The target was the FAD assembly factor SdhE from Piscirickettsiaceae: MTVESEQQLLQWKRLQFNCRRGNAEVEYLLSSYCHHLNPQNPHHRDQMDDLEALLSESDQTLFEWLLQSDTAESPGLIKIPDAFKPLIQAIRCFNRNMTT

The starting design was a 93-residue minibinder: DRIEREMEEFFDFIYLLIENENAEEEELLFYLKKFYRYLKNRGNREFRRLFREFYREFKKAKSKEERRRLLREFRREFRRIIRRRRRRRRRNQ

Co-folded model of the target and the binder:
């Protein structure tokens, strides 16, 4: 295993650990998505970096983005930054496909 | 068992951090404290006590080898608790 491969495995493990949240459904959505990523797959590296950035957000923000923002804009909800919209949608779609 | 899976994932993660030449002691302690908070909110009292004892000794550790030894001991004790719980479940069924 190379030094770079070890760092990517470690990044993935940090991501898995940081998916732990106070809300169980938020935690489930994040963890399920993160678990499907392969740290040795170069096609997943951008996704891992994007998830790392998303995981810096608060539990309340992630709750609103993942569980309450499926529809047209609602007053009082935190808007999803454009940079996160593809990732939020990917997380939701992945978990929808997992529930069949 | 969810707690068993989470604890084993934690053990693997901390082991990798101990072995990482770029990881600092502060990062190790940060993740230990974060996991303790998580157990406090979701785990039972027995795992919390075991973790507190481990954390105290881990803070005193002066070498990578000592940290590895402490982690192995913590992992062994955790597995003993899990085996004990499995025996209780069988008797209660």
């Amino acid at each position: 295993m190379t030094v770079e491969s070890e760092q990517q495995l470690l990044q993935w493990k940090r991501l898995q650990f940081n998916c732990r949240r106070g809300n169980a459904e938020v935690e489930y959505l994040l963890s399920s998505y993160c678990h499907h990523l392969n740290p040795q797959n170069p096609h997943h590296r951008d996704q891992m970096d994007d998830l790392e950035a998303l995981l810096s957000e608060s539990d309340q923000t992630l709750f609103e983005w993942l569980l309450q923002s499926d529809t047209a804009e609602s007053p009082g909800l935190i808007k999803i930054p454009d940079a996160f919209k593809p990732l939020i949608q990917a997380i939701r779609c992945f978990n929808r496909n997992m529930t069949t | 068992d969810r707690i068993e899976r989470e604890m084993e994932e934690f053990f693997d993660f901390i082991y990798l951090l101990i072995e990482n030449e770029n990881a600092e002691e502060e990062e190790l302690l940060f993740y230990l404290k974060k996991f303790y908070r998580y157990l406090k909110n979701r785990g039972n009292r027995e795992f919390r006590r075991l973790f507190r004892e481990f954390y105290r000794e881990f803070k005193k550790a002066k070498s990578k080898e000592e940290r590895r030894r402490l982690l192995r001991e913590f992992r062994r004790e955790f597995r003993r608790i899990i085996r004990r719980r499995r025996r209780r479940r069988r008797r209660n069924q």

The binder's first two helices lay against a target helix that offered nonpolar side chains (Leu9, Leu10, Phe17) among positive ones (Lys13, Arg14). The site continued to the target's Arg20, in a loop, and its Glu27, in the next helix. All structures and binding effects here were computational predictions, with no experimental measurements behind them.

## Round 1: Glu9→Gln

Glu9, in binder helix 1, formed a salt bridge with target Arg20. In simulations of the complex, the Glu9→Gln variant was predicted to bind less favorably than the starting design. It could not be placed reliably on the target. Glutamine is similar in size but neutral, so the lost charge was the likely cause.

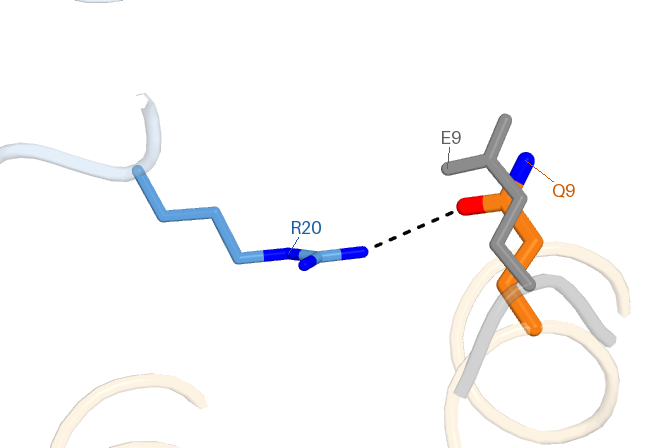
Glu9→Gln beside target Arg20, with the old side chain in gray, the new one in orange and the target residue in blue. Each close-up shows one of several predicted models, with close polar atoms joined by dashes; the text counts only contacts that most of the models share.

## Round 2: Tyr38→Trp

Tyr38, in binder helix 2, rested against target Arg20 and hydrogen-bonded to target Glu27. Following Tyr38→Trp, the binder was predicted to bind more weakly. Its position became uncertain, perhaps because the larger ring system fitted poorly between these residues.

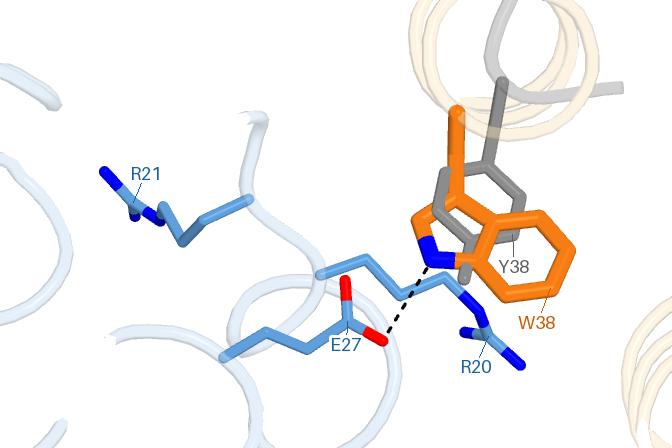
Tyr38→Trp with target Arg20, Arg21 and Glu27.

## Round 3: Phe13→Met

Phe13, in binder helix 1, nestled among target Lys13, Arg14 and Phe17. Phe13→Met made predicted binding weaker. No dependable complex emerged. A flat ring can cover both an aromatic neighbor and the hydrocarbon stems of lysine and arginine, which flexible methionine probably did less well.

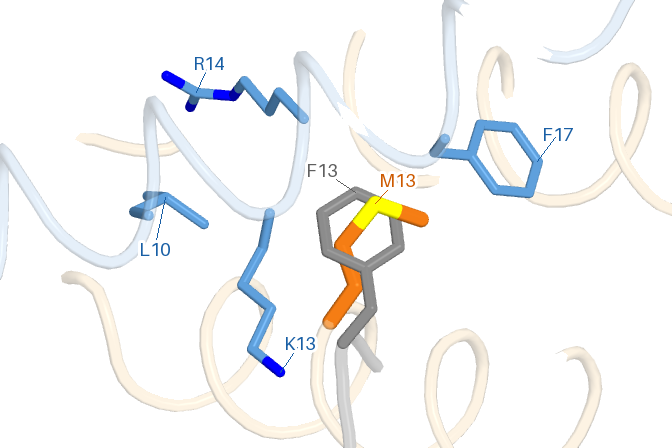
Phe13→Met with target Leu10, Lys13, Arg14 and Phe17.

## Round 4: Tyr38→Asp

This change put a small acid in place of the binder tyrosine that touched target Arg20 and Glu27. The modelled Tyr38→Asp variant bound about as favorably as the best design so far, and was not kept. Binder Asp38 and Glu6 both gained salt bridges to target Arg20, but the hydrogen bond to target Glu27 disappeared, as did that between binder Lys34 and target Asn18. Gains and losses plausibly cancelled.

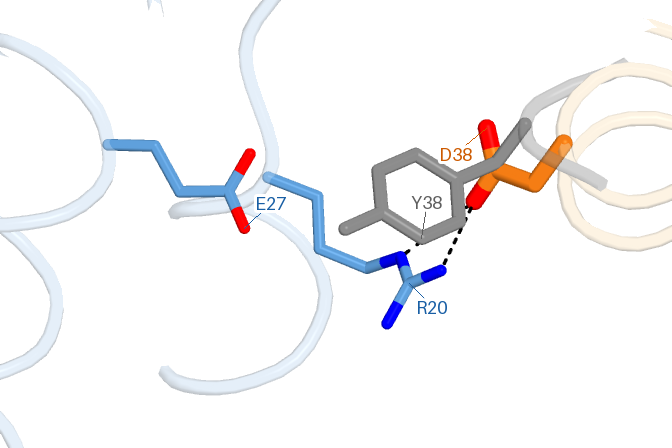
Tyr38→Asp with target Arg20 and Glu27.

## Round 5: Arg2→Lys

Arg2, at the start of binder helix 1, formed a salt bridge with target Glu27. Following Arg2→Lys, the binder was expected to bind about as strongly as before. Lysine found no lasting partner, suggesting that this bridge contributed little at that stage. Arginine stayed.

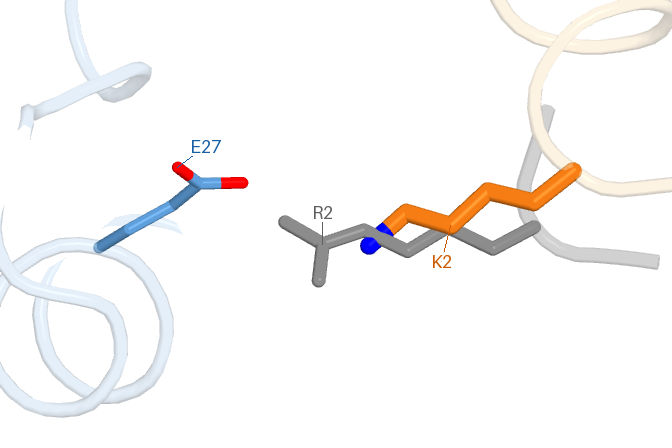
Arg2→Lys with target Glu27.

## Round 6: Leu16→Ile

Leu16, in binder helix 1, lay against target Leu9 and Lys13. Leu16→Ile weakened computed binding. The new contacts could not be trusted. Isoleucine has the same volume as leucine but branches closer to the backbone, which may have spoiled the fit or made the helix less stable.

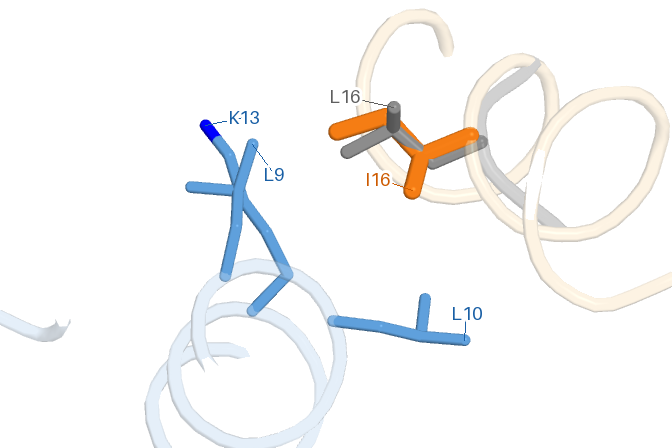
Leu16→Ile, with the variant laid onto the earlier design's pose, beside target Leu9, Leu10 and Lys13.

## Round 7: Lys34→Gln and Asn41→Glu

Both changes fell in binder helix 2, where Lys34 leaned on target Phe17 and hydrogen-bonded to target Asn18, while Asn41 had no regular partner on the target. The double variant was predicted to bind less favorably than the best design so far. Its placement was unresolved. Losing the lysine's contacts was a plausible cause, but this round could not separate the two changes.

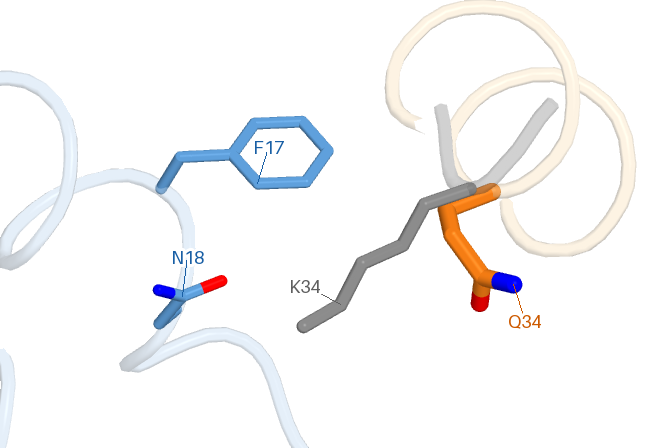
Lys34→Gln with target Phe17 and Asn18.

## Round 8: Leu17→Val

Leu17, in binder helix 1, made a nonpolar contact with target Leu10. Following Leu17→Val, the binder was predicted to hold the target more weakly. It settled into no clear arrangement. Valine is shorter and less suited to helices, so it may have failed to reach the target leucine.

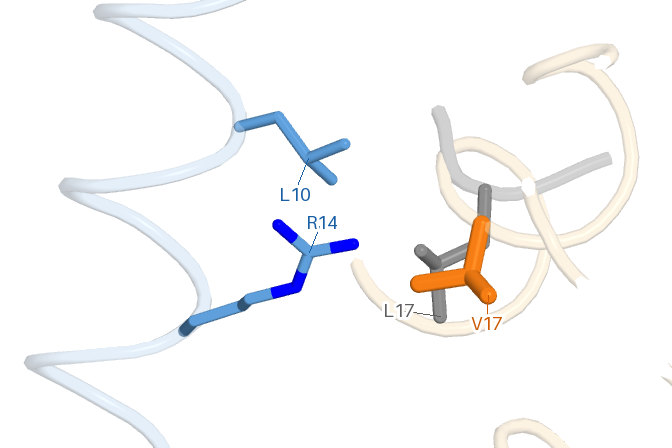
Leu17→Val with target Leu10 and Arg14.

## Round 9: Arg42→Phe

Arg42, in binder helix 2, formed a salt bridge with target Glu27. Arg42→Phe left predicted binding about the same, and was not carried forward. The new ring made no persistent contact. Elsewhere, binder Glu6 gained a salt bridge to target Arg20, while binder Phe10 lost touch with target Phe17. Either the original bridge mattered little or the new one compensated.

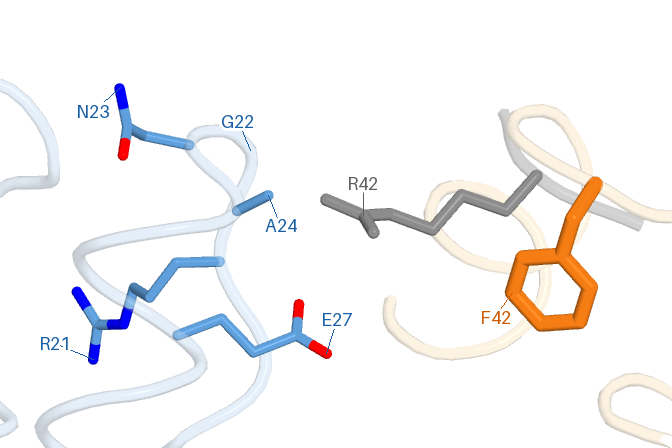
Arg42→Phe with target Arg21, Gly22, Asn23, Ala24 and Glu27.

## Round 10: Asn20→Phe

Asn20, in the loop after binder helix 1, hydrogen-bonded to target Gln7 and touched target Leu10. The Asn20→Phe variant was expected to bind less favorably than the best design so far. Its docking was uncertain. Phenylalanine's side chain cannot make that hydrogen bond, and its bulk may also have disturbed the loop.

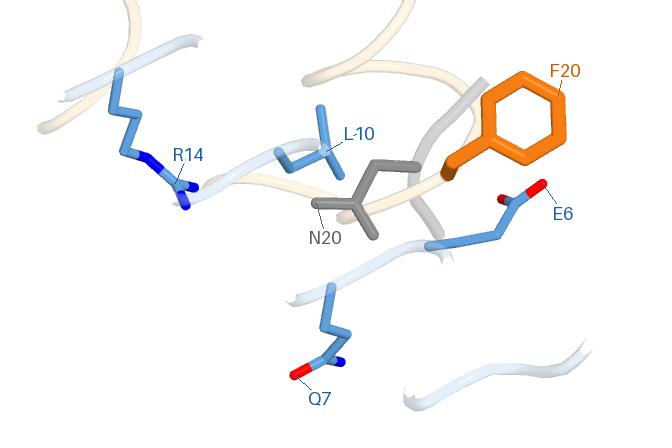
Asn20→Phe with target Glu6, Gln7, Leu10 and Arg14.

## Round 11: Tyr31→His

Tyr31, in binder helix 2, pressed against target Arg14 and Phe17. Following Tyr31→His, the binder was computed to bind more weakly. There was no reliable interface to inspect, but the smaller, more polar ring probably covered those side chains less effectively.

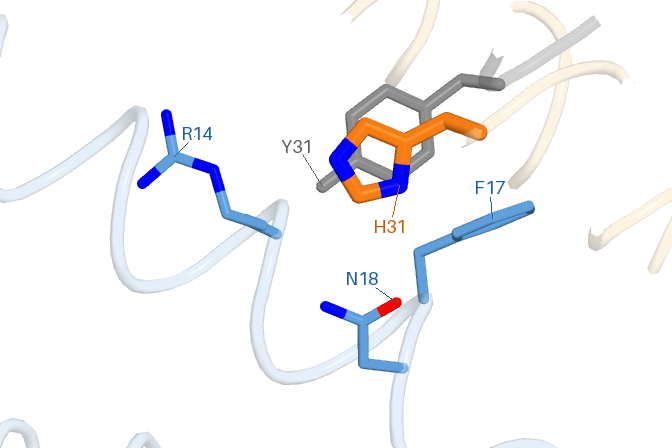
Tyr31→His with target Arg14, Phe17 and Asn18.

## Round 12: Glu9→Asp and Leu32→Ile

Binder Glu9 was paired with target Arg20, whereas Leu32, in binder helix 2, had no consistent contact with the target. Together, Glu9→Asp and Leu32→Ile made predicted binding stronger, and this variant replaced the starting design as the best so far.

Asp9 only grazed target Arg20, and Ile32 still did not engage the target, so the contacts did not explain the gain. Aspartate preserved the charge that glutamine had removed in round 1, but neither change could be credited alone.

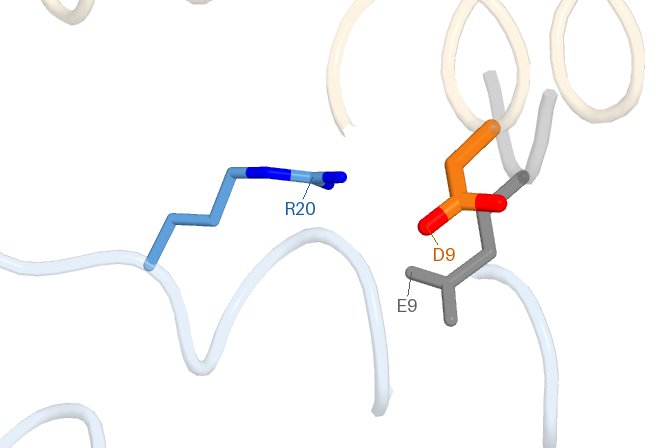
Glu9→Asp with target Arg20.

## Round 13: Phe13→Met

Phe13→Met came up again, now alongside Asp9 and Ile32, replacing the binder ring that met target Lys13, Arg14 and Phe17. In simulations, the variant was predicted to bind less favorably than the best design so far. Once more it lacked a well-defined position. The same result in two backgrounds strengthened the inference that this spot needed the ring's shape as well as its nonpolar character.

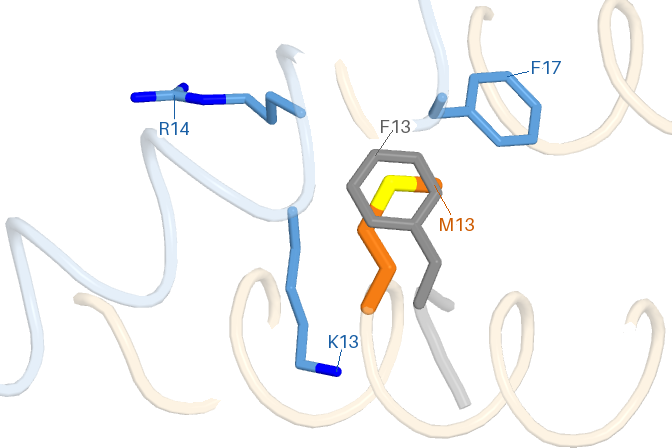
Phe13→Met with target Lys13, Arg14 and Phe17.

## Round 14: Glu6→Ala

Glu6, in binder helix 1, sat close to another negative side chain, target Glu27. Following Glu6→Ala, the binder was predicted to bind far more strongly, and the change was kept.

Ala6 tucked against target Arg20. Binder Arg2 also settled against target Ala24 and Glu27, and binder Asp12 against target Lys13. Removing the repulsion probably let the helix seat more closely along its length, helped by alanine's small size and preference for helices.

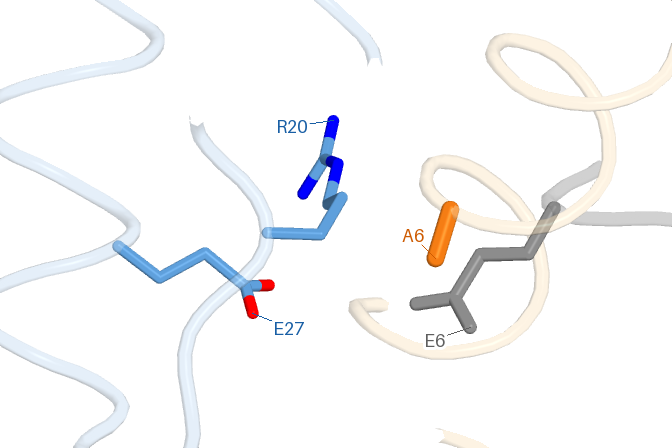
Glu6→Ala with target Arg20 and Glu27.

## Round 15: Lys34→Gln

Binder Lys34, which touched target Phe17 and hydrogen-bonded to target Asn18, was now changed on its own. Lys34→Gln made computed binding far weaker than that of the best design so far. No credible arrangement was found. Unlike in round 7, the loss could be assigned to this change. Glutamine can form hydrogen bonds, but probably could not replace lysine's long hydrocarbon stem and charged tip.

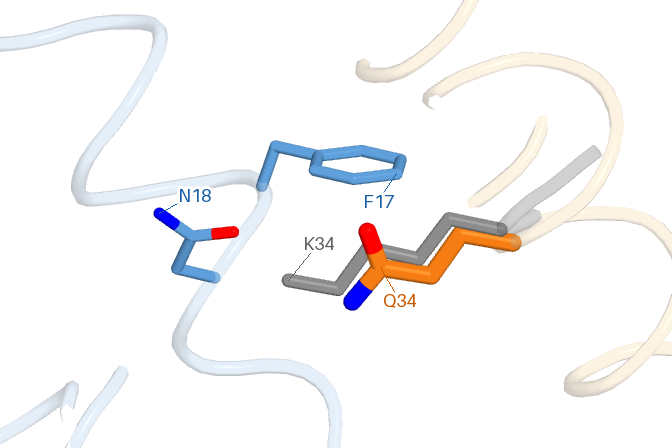
Lys34→Gln with target Phe17 and Asn18.

## Round 16: Leu17→Ile and Lys34→Phe

Binder Leu17 touched target Leu10, and binder Lys34 spanned target Phe17 and Asn18. In the modelled complex, the variant with Leu17→Ile and Lys34→Phe bound far less favorably than the best design so far. Its contacts were too uncertain to read. Isoleucine branches near the backbone, like the valine of round 8, and phenylalanine lacks lysine's polar tip, so either or both could have been responsible.

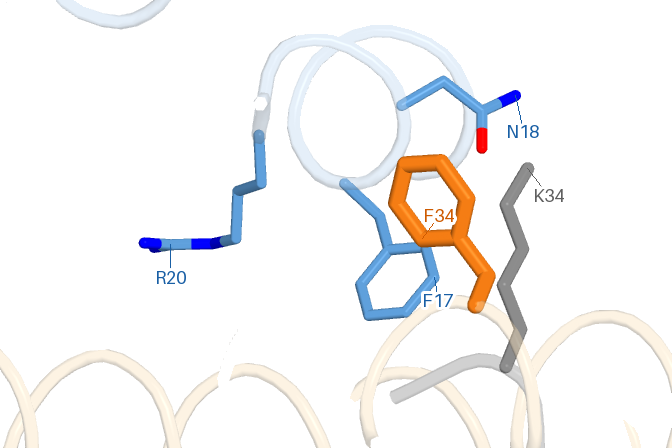
Lys34→Phe with target Phe17, Asn18 and Arg20.

## Round 17: Arg5→Ala

Arg5, in binder helix 1, held its positive charge near that of target Arg20. Following Arg5→Ala, the binder was expected to bind more strongly, and the change was kept. Ala5 only brushed target Arg20, so the benefit probably came from relieving repulsion, as proposed for round 14.

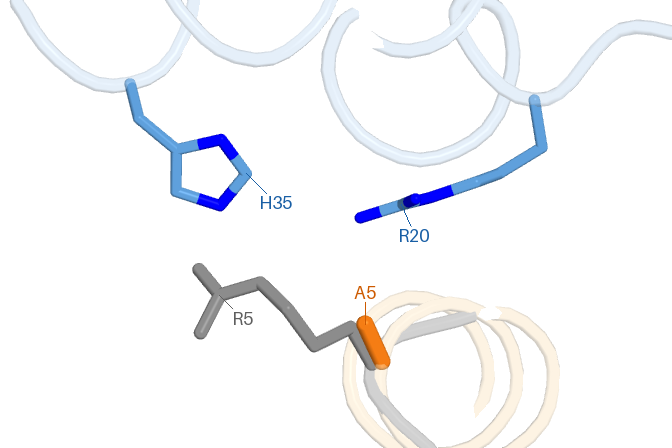
Arg5→Ala with target Arg20 and His35.

## The resulting design

The best design overall carried Arg5→Ala, Glu6→Ala, Glu9→Asp and Leu32→Ile: DRIEAAMEDFFDFIYLLIENENAEEEELLFYIKKFYRYLKNRGNREFRRLFREFYREFKKAKSKEERRRLLREFRREFRRIIRRRRRRRRRNQ

It was predicted to bind far better than the starting design, and its interface was modelled with confidence. In this complex, binder Asp9 formed a salt bridge with target Arg20 and touched target Gln16, while binder Asp12 paired with target Lys13. Binder Arg2 bridged to target Glu27 and hydrogen-bonded to the backbone of target Arg21 and Gly22.

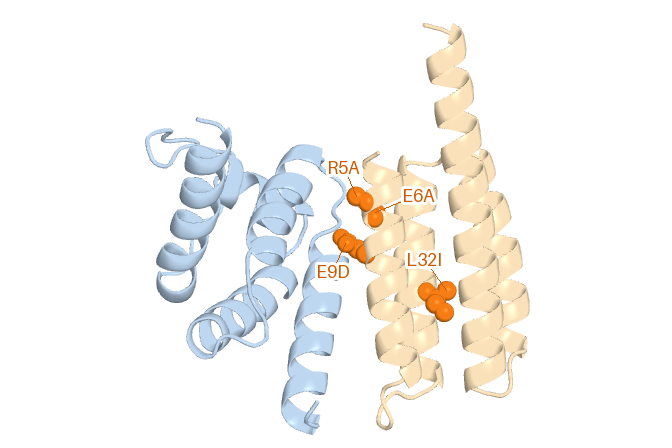
The whole final complex, with the target in pale blue, the binder in pale orange and the side chains that differ from the start as orange spheres.

## What this target wanted from a binder

The predictions favored a closely fitted nonpolar center. On binder helix 1, that meant aromatic Phe13 against target Leu10, Lys13, Arg14 and Phe17, with leucines at positions 16 and 17 over the target's leucine patch. On helix 2, it meant Tyr31 against target Arg14 and Phe17, and the long Lys34 reaching across target Phe17 to Asn18. Small, polar Asn20 suited the binder's connecting loop. Every variant altered at these positions lost predicted affinity, even with conservative changes. Binder Phe10 and Phe35 also touched target Phe17, and binder Glu27 paired with target Arg14, but these were never varied.

Around target Arg20 and Glu27, the predictions favored small, neutral side chains at binder positions 5 and 6 and an acid at position 9, although aspartate there was tested only with Ile32. Binder positions 2, 38 and 42 tolerated lysine, aspartate and phenylalanine, respectively, in the starting design, without a clear gain.

The predictions argued against shrinking or reshaping the central side chains, adding bulk at binder positions 20 and 38, and placing like charges beside target Arg20 or Glu27. The largest computed gain came from replacing one such charge with alanine.